Side-chain replacements in a minibinder against DNA helicase II

The target was DNA 3'-5' helicase II, with the sequence: MDKRVMFAVAGSGKTTLLVHRLSLEKRALIVTYTDNNYRHLRNSIIKRFGHVPKNINLLSYFTFLHSFCYRPLLQVHLETRGISFRTPPPRTLKLKRDDMAYYASKSGSLYHGRLAKLVESAGAIPDVIARMERFYDEFYVDEIQDLAGHDFNLLMALAKAKIEMLFVGDFYQHTFDTSRDGNVNSSLHAEIGKYERHFQKAGIIIDKETLSRSWRCGVTVCDFIRANLGIDMRSQYTYETDIISLANQADANAVHADASVVKLFYQEHYKYGCVSNNWGASKGLDHYNDVCVVLGATHWKNYEKLSLGELPPQTKNKLYVAISRTRGKLYLVPERLFKSFKTV

The starting design was a 90-residue minibinder: METLVELIKNNKKYVLRPFSIYLDDAEFETSDDDEKYHIKVIKKSLKKLDLSEEDKEIILKELKEVYKKIKNGEKIDTFEAFESILKKVK

The two are predicted to dock like this:
């Protein structure tokens, strides 16, 4: 059974590759975390086949976890009703992991962030594996880097299933955490080598080459990302584009007023009165052309010192997402030159 | 201390698990052979219930009807549907 994870770079066409591997003959389960990626995958499947074929089951991760893993195997015994998306009461951290009160409220609502651990603690993983093997020939996970904590551990345990597997993701596009339970895998995304070892222990082959080139960014932006962020990103193209550091107020004013250039802010983009988004919120967006990345005082200081790679991991990943949105020019501007535009 | 696995297996409703699996699998299944497999399992599980043969036939019929509805795209709470079916024979 071939089981692999492909580490992609931004704009490398990982969804296209995944969808191209689907067939009308193989029963495929496809799982992804975000609603945006679910819709993107669904649209890509429909574009290729004209519809969603009967042999292809596309699920959000939570639907997979709840409807495939939990409900058929456990709900009749545990009599839960509904899902809580609220943080569990802190007192529940004292409970033993065999105590159902750890996993559900008194009203029977499952704490969404503990559901993967419940599937494990209830001894259901072998039954989930058997169900996967019976219904599917292939298991795909897109945006694997979006899964952390107990959710990631569940996927590694399911890697024992005797079916073909392909996981795809960009390690450096991890900009948020899923399901937290104390310190479970709290450093999962802190260092790529530690992340890789989890896949190796699960018997998953790591492929860093197939999706190593961007179809979005030209050589100049890819070189910038490699040199400043330490991310080995390459371009499919040979052409160069401009990277422009804005040094004066007149140039900053011109870029602020230019509706063809999206301005990407660390936070509170809406306060600056321009065509804008936040760094992390731009993840998955593919429609920008020229991009202006607005750097806060600390970020700009690190840029000038050639130490952007020393930013905290999630901050560095958000910056990587923002920079890699451009198809054309990349402007870098210190937030101080945008100060006069910021409202209340 | 009793593990969560032990608590589940000691639950008197454990014998009902195949019926829940049948209904919940409807949205994931791609062939008629999958349903035929489930029907064999359900029939074995019905033999374990202390019910009349008439009541067992009602349960099987009602389960098949709910299964078809889910397969046709109706959004049904499978747990509530299963409990409703059981009330018809109790």
């Amino acid at each position: 059974m071939d089981k692999r994870v492909m580490f992609a770079v931004a704009g490398s066409g990982k969804t296209t590759l995944l969808v191209h591997r689907l067939s009308l003959e193989k029963r495929a389960l496809i799982v992804t975390y975000t609603d945006n990626n679910y819709r993107h995958l669904r649209n890509s499947i429909i574009k290729r086949f004209g519809h969603v074929p009967k042999n292809i089951n596309l699920l959000s991760y939570f639907t997979f976890l709840h409807s495939f893993c939990y409900r058929p195997l456990l709900q009749v015994h545990l009599e839960t009703r509904g899902i809580s998306f609220r943080t569990p009461p802190p007192r529940t951290l004292k409970l033993k992991r065999d105590d159902m009160a750890y996993y559900a409220s008194k009203s029977g609502s499952l704490y969404h962030g503990r559901l993967a651990k419940l599937v494990e603690s209830a001894g259901a993983i072998p039954d989930v594996i058997a169900r996967m093997e019976r219904f599917y020939d292939e298991f795909y996970v897109d945006e694997i880097q979006d899964l952390a904590g107990h959710d990631f551990n569940l996927l590694m345990a399911l890697a024992k299933a005797k079916i073909e597997m392909l996981f795809v993701g960009d390690f450096y596009q991890h900009t948020f955490d899923t399901s937290r339970d104390g310190n479970v895998n709290s450093s999962l995304h802190a260092e790529i080598g530690k992340y890789e070892r989890h896949f190796q222990k699960a018997g998953i082959i790591i492929d860093k080459e197939t999706l190593s080139r961007s179809w979005r960014c030209g050589v100049t932006v890819c070189d910038f990302i490699r040199a400043n962020l330490g991310i080995d990103m390459r371009s499919q193209y040979t052409y160069e584009t401009d990277i422009i550091s804005l040094a004066n107020q007149a140039d900053a004013n011109a870029v602020h007023a230019d509706a063809s250039v999206v301005k990407l802010f660390y936070q509170e983009h809406y306060k600056y009165g321009c065509v804008s988004n936040n760094w992390g919120a731009s993840k998955g967006l593919d429609h920008y052309n020229d991009v202006c990345v607005v750097l806060g005082a600390t970020h700009w200081k690190n840029y000038e010192k050639l130490s952007l790679g020393e930013l905290p991991p999630q901050t560095k990943n958000k910056l990587y997402v923002a920079i890699s949105r451009t198809r054309g020019k990349l402007y870098l501007v210190p937030e101080r030159l945008f100060k006069s535009f910021k409202t209340v | 201390m009793e593990t969560l696995v032990e608590l589940i297996k000691n639950n008197k409703k454990y014998v009902l698990r195949p019926f829940s699996i049948y209904l919940d699998d409807a949205e994931f299944e791609t062939s008629d052979d999958d349903e035929k497999y489930h029907i064999k399992v359900i029939k074995k599980s019905l033999k374990k219930l202390d019910l009349s043969e008439e009541d067992k036939e009602i349960i099987l019929k009602e389960l098949k009807e709910v299964y078809k509805k889910i397969k046709n795209g109706e959004k049904i709470d499978t747990f509530e549907a299963f409990e409703s079916i059981l009330k018809k024979v109790k």

Nothing was measured experimentally; all structures and effects on binding are computational predictions.

The first candidate was D34L. In the binder's third helix, D34 lay against the target's F135. With this replacement applied, predicted binding was greatly reduced, and the starting design remained the current lead. The candidate could not be placed reliably on the target. Leucine would normally suit an aromatic neighbor, so that contact did not explain the loss.

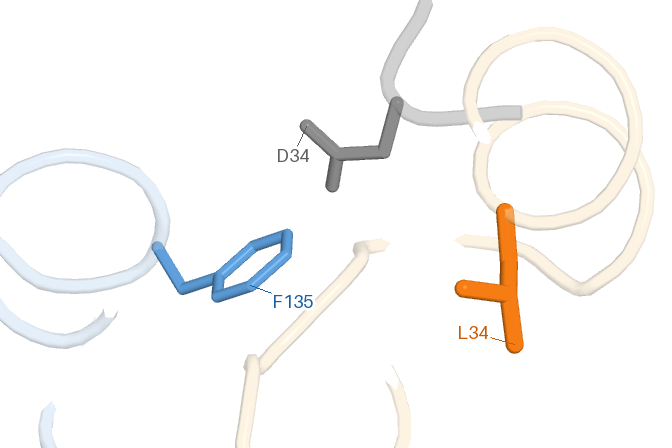
D34L near target F135, with the old side chain in gray, the new one in orange and target residues in blue. In every panel, a dashed line is a polar contact in that particular model; some don't hold up in repeat predictions, and the text doesn't count them.

The next candidate, I21Y, altered the second helix, where I21 rested on the target's P72 and L73. Introducing tyrosine brought a decline in predicted binding, and isoleucine stayed. No dependable arrangement of the complex emerged. A long aromatic side chain with a polar tip may have fitted this small nonpolar patch less well.

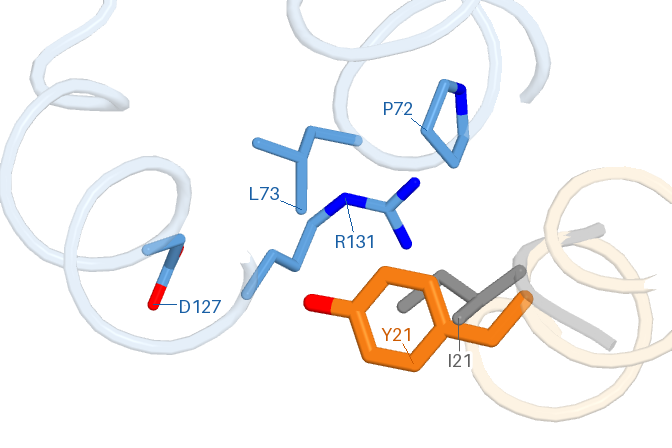
I21Y with target P72, L73, D127 and R131.

L4D+Y37H combined two replacements. L4, in the first helix, packed against the target's D98, S121 and A122 and made a backbone hydrogen bond to D98, while Y37, in the third, leaned on the target's R134. The direction of predicted binding was steeply downward, and both were discarded. The binding mode became uncertain. Aspartate would have removed nonpolar surface and put like charges together near D98, but its effect could not be separated from that of the histidine.

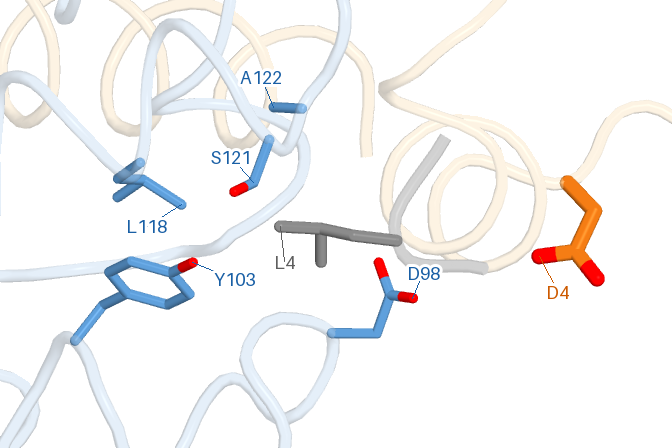
L4D with target D98, Y103, L118, S121 and A122.

R17M changed a second-helix arginine that hydrogen-bonded to the backbone of the target's L73, packed on L73 and H77, and formed a salt bridge with D127. Grafting methionine onto the current lead loosened its modelled grip, and the change was dropped. There was no trustworthy placement to inspect. Methionine can imitate arginine's nonpolar stem, but it offers neither the charge nor the hydrogen-bond donors, which probably mattered here.

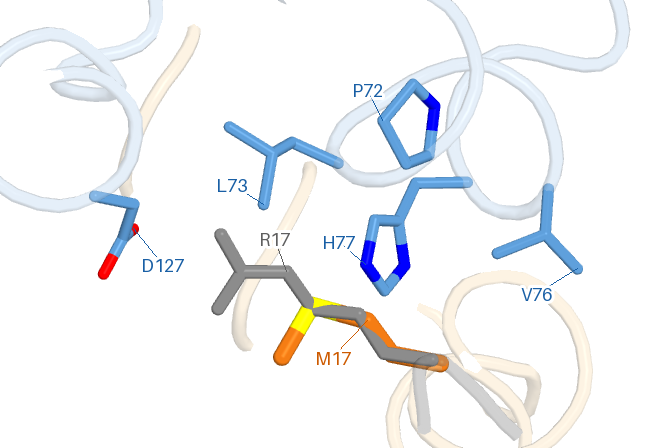
R17M with target P72, L73, V76, H77 and D127.

T3V lay in the loop before the first helix, where T3 only grazed the target's D98. With valine in place, binding was predicted to be much weaker, so threonine was retained. The complex had no well-defined geometry, and so faint a contact could not account for this. One possibility is that the threonine hydroxyl helped to cap the start of the helix.

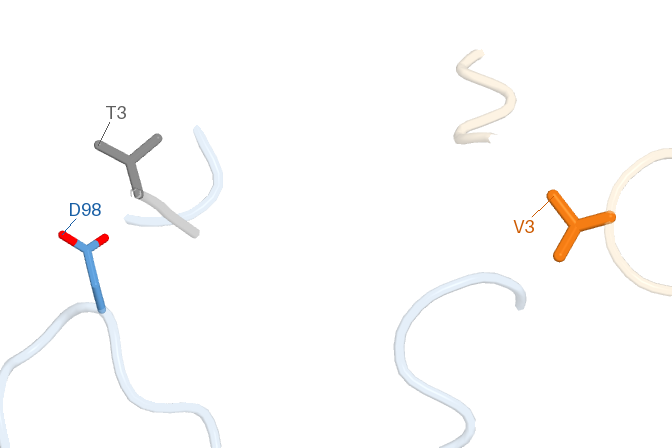
T3V beside target D98.

D25L replaced a second-helix aspartate that formed salt bridges with the target's R131 and R134 and touched F135. The result was a large decline in computed binding, and the current lead stood. No convincing bound arrangement was found. Leucine might have suited F135, but it would have left the neighboring arginines without their negative partner.

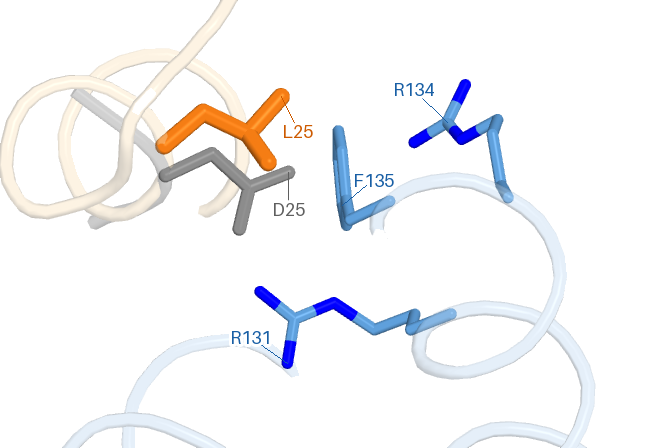
D25L with target R131, R134 and F135.

F79E was in the fifth helix, where the binder's F79 lay across the target's Q75, V76, E79 and R81. Predicted binding moved sharply downward, and the replacement was rejected. The binder's position on the target was left unresolved. Although glutamate could in principle pair with R81, it probably lost the ring's broad packing surface and brought a negative charge close to the target's own E79.

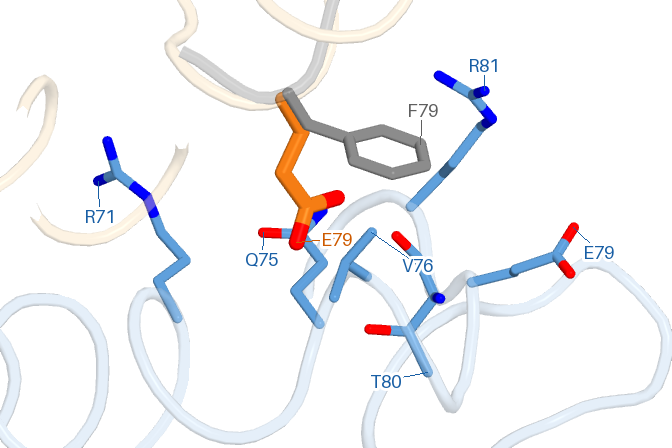
Binder F79E with target R71, Q75, V76, E79, T80 and R81.

D25K returned to the aspartate that paired with the target's R131 and R134 beside F135. Placing lysine on the current lead greatly loosened its predicted hold, and D25 was kept. Again no reliable complex formed in the calculation. Lysine would be repelled by the arginines, and since neutral leucine had also fared badly, the simplest inference was that this site needed the negative charge.

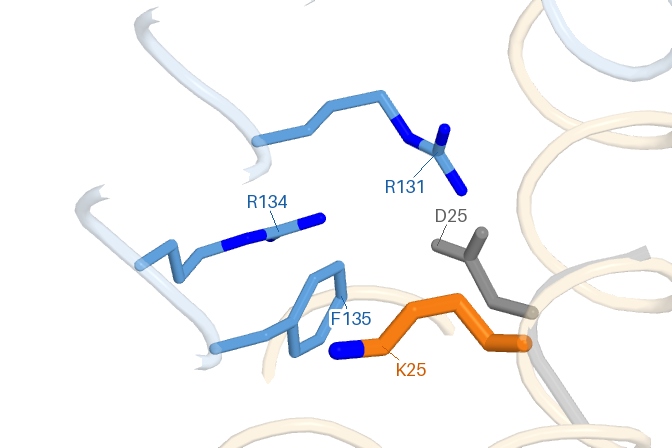
D25K with target R131, R134 and F135.

D24H altered the adjacent residue in the second helix. D24 packed against the target's R71 and P72 and made a salt bridge with R71. With histidine there, predicted binding was enhanced, and this candidate became the current lead. H24 kept the packing without the salt bridge, and the binder's S20 gained a hydrogen bond to the backbone of P72. The flat imidazole ring may have fitted against the arginine and proline well enough to outweigh the lost charge pair.

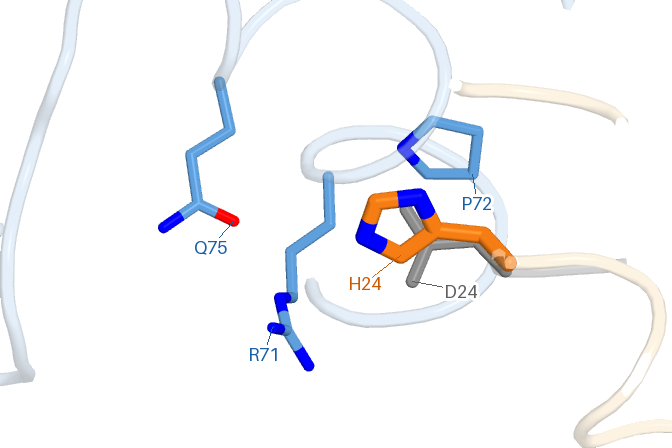
D24H with target R71, P72 and Q75.

R17E+D34A came next. In the current lead, R17 bonded to the backbone of the target's L73, rested on H77 and paired with D127, whereas D34 merely brushed the target's R134. Introducing the pair produced a severe decline in predicted binding, and neither was adopted. The model gave no credible placement. Glutamate facing D127 would turn attraction into repulsion, but the earlier loss with D34L meant that removing D34 might also have contributed.

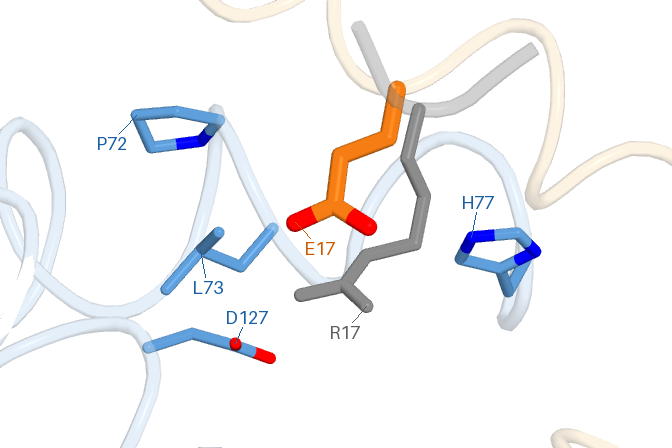
R17E with target P72, L73, H77 and D127.

L7I+F79Y changed the first and fifth helices together. L7 had no consistent contact with the target, while the binder's F79 now packed on the target's V76 and E79. The direction of predicted binding was upward, and both replacements joined D24H in the current lead. I7 made glancing contact with the target's D98, and Y79 lay against its Q75, V76 and R81. Tyrosine preserved the ring and added a hydroxyl that might suit these partly polar surroundings, although neither replacement was tested alone.

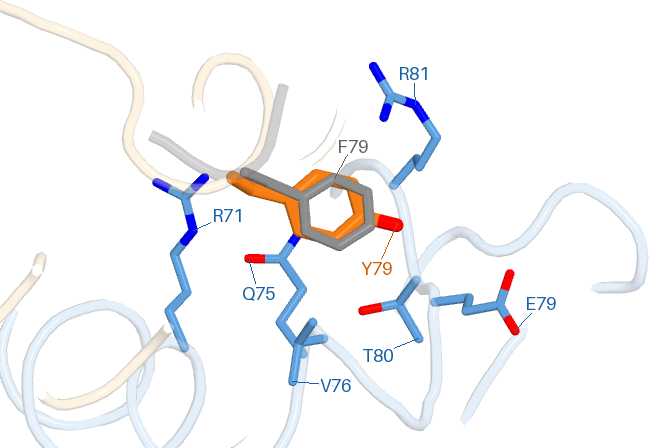
Binder F79Y with target R71, Q75, V76, E79, T80 and R81.

I8K+I21M replaced two isoleucines. I8, in the first helix, nestled against the target's H77, L78 and A122, and I21 rested on its L73. Grafting these onto the current lead loosened its modelled grip considerably, and both were set aside. K8 made only faint contact with H77, while M21 reached the target's P72, L73 and R131. The binder's N-terminal contacts also shifted: V5 left the target's A122, T3 packed on D98, and L4 reached M100 and changed its hydrogen bonding to D98. A charged residue in a largely nonpolar site was the likelier cause, though methionine could not be cleared.

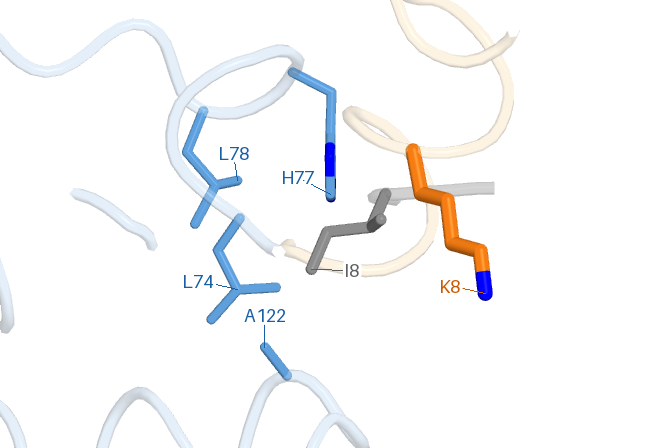
I8K with target L74, H77, L78 and A122.

R17K exchanged one positive side chain for another at the position contacting the target's L73, H77 and D127. With lysine, binding was predicted to be reduced, so arginine remained. K17 kept the salt bridge to D127 and the packing on H77, but lost both the packing and the backbone hydrogen bond at L73. Together with R17M, this suggested that neither a long side chain nor a positive charge sufficed. Arginine's broad guanidinium group could apparently serve D127 and the backbone at once.

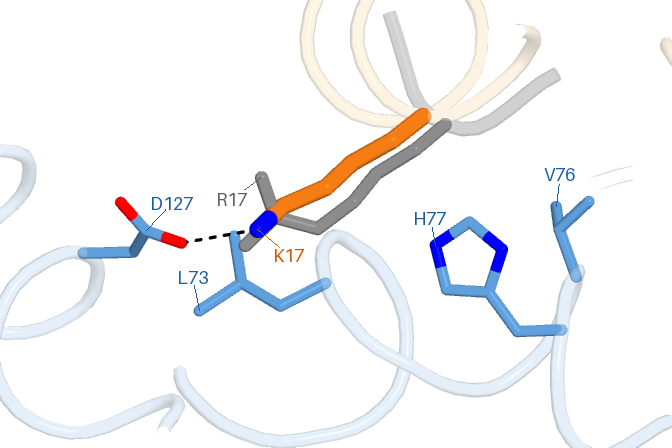
R17K with target L73, V76, H77 and D127.

V5I+T30K paired a first-helix replacement with one in the loop after the second helix. V5 packed on the target's A122, and T30 just reached its F135. The combination gave a large decline in predicted binding and was not kept. I5 touched the target's A122 and G123, while K30 came only marginally into contact with its K54. The binder's E29 gained packing on F135, but its E83 lost a salt bridge to the target's R81. Crowding at position 5 and like charges near position 30 were both plausible causes.

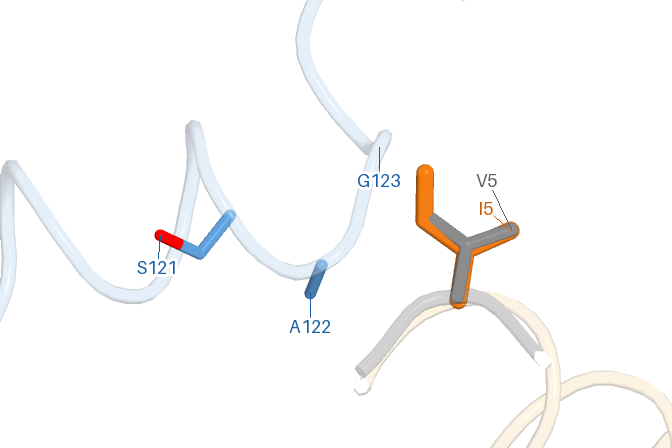
V5I with target S121, A122 and G123.

S20N altered the second-helix serine that hydrogen-bonded to the backbone of the target's P72 and touched V76. Computed binding went downward, and serine was retained. N20 kept those contacts and added a hydrogen bond to the backbone of the target's R71, and the binder's K13 gained packing on V76. However, the salt bridge from binder E83 to target R81 disappeared. The larger side chain may have shifted the binder enough to offset the local gains.

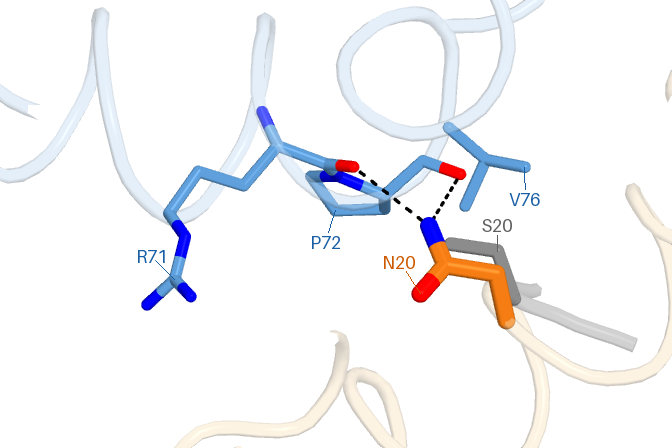
S20N with target R71, P72 and V76.

T30K was then examined alone, replacing the loop threonine at the fringe of the target's F135. Adding it to the current lead loosened the predicted grip, and it was dropped. K30 again skimmed the target's K54 and binder E29 again packed on F135, but this time binder E80 lost its salt bridge to target R81. Repulsion between the lysines may have contributed. The loss was smaller than with V5I+T30K, suggesting that V5I had added a penalty of its own.

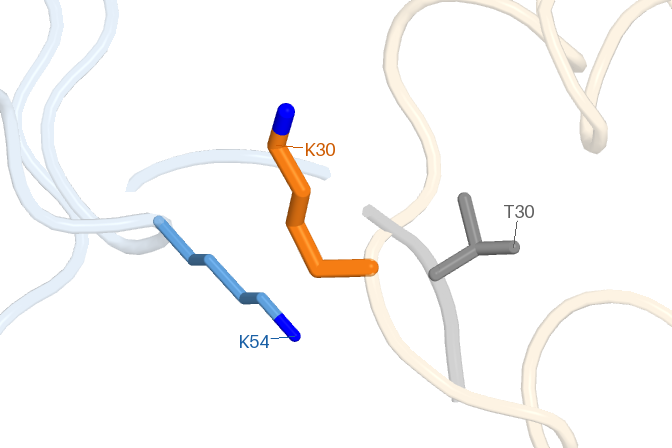
T30K near target K54.

E2D shortened an acidic side chain in the N-terminal loop, where E2 had only marginal contact with the target's D98. With this replacement applied, predicted binding was enhanced, and the candidate became the current lead. D2 remained at the fringe of D98, while the binder's Y79 lost its packing on the target's R81 and binder E80 lost its salt bridge to the same residue. These contacts did not explain the improvement.

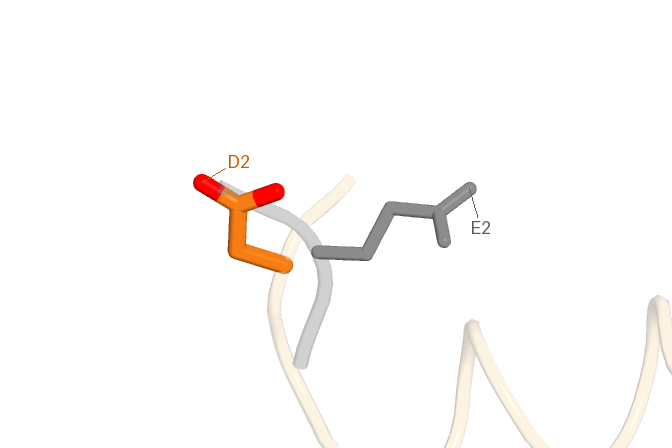
E2D, with no target residue close enough to be drawn.

The best design overall carried E2D+L7I+D24H+F79Y. It had a confidently modelled interface and was predicted to bind far better than the starting design.

Its sequence was: MDTLVEIIKNNKKYVLRPFSIYLHDAEFETSDDDEKYHIKVIKKSLKKLDLSEEDKEIILKELKEVYKKIKNGEKIDTYEAFESILKKVK

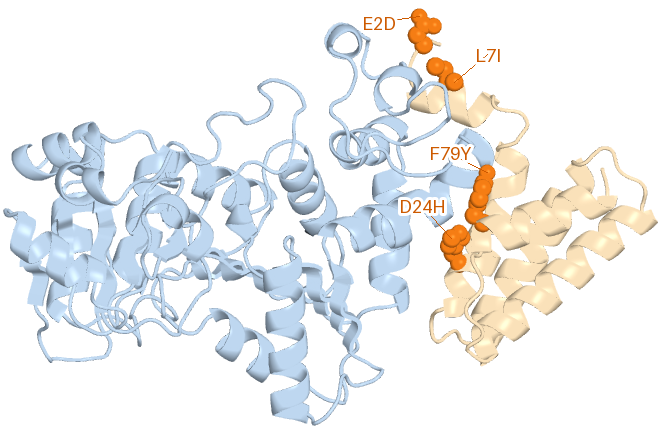
The final complex, with the target in pale blue, the binder in pale orange and side chains that differ from the start as orange spheres.

For this target, the predictions favored a second helix anchored by complementary charges: arginine at binder position 17, reaching target D127 and the L73 backbone, and aspartate at 25, facing target R131 and R134. Between them, they favored a small hydrogen-bonding serine at 20, a compact isoleucine at 21 against target L73, and histidine at 24 against target R71 and P72.

On either side, the favored contacts were mostly nonpolar. Binder L4, V5 and I8 covered the patch around target A122, although these positions were only varied in combinations. An aromatic ring at binder position 79 lay over target Q75 and V76, with tyrosine favored in the company of I7. Binder F28 on target F68 and F135, and the salt bridges from binder K13, D77 and E83 to target E79, R71 and R81, respectively, also contributed contacts but were never varied.

The predictions argued against removing or reversing the charges at binder positions 17 and 25, substituting lysine for R17, putting charges into the nonpolar contacts, using asparagine at 20 or tyrosine at 21, and bringing lysine at 30 near target K54. They also favored keeping binder T3 and D34 and adopting D2, even though these residues had little contact with the target.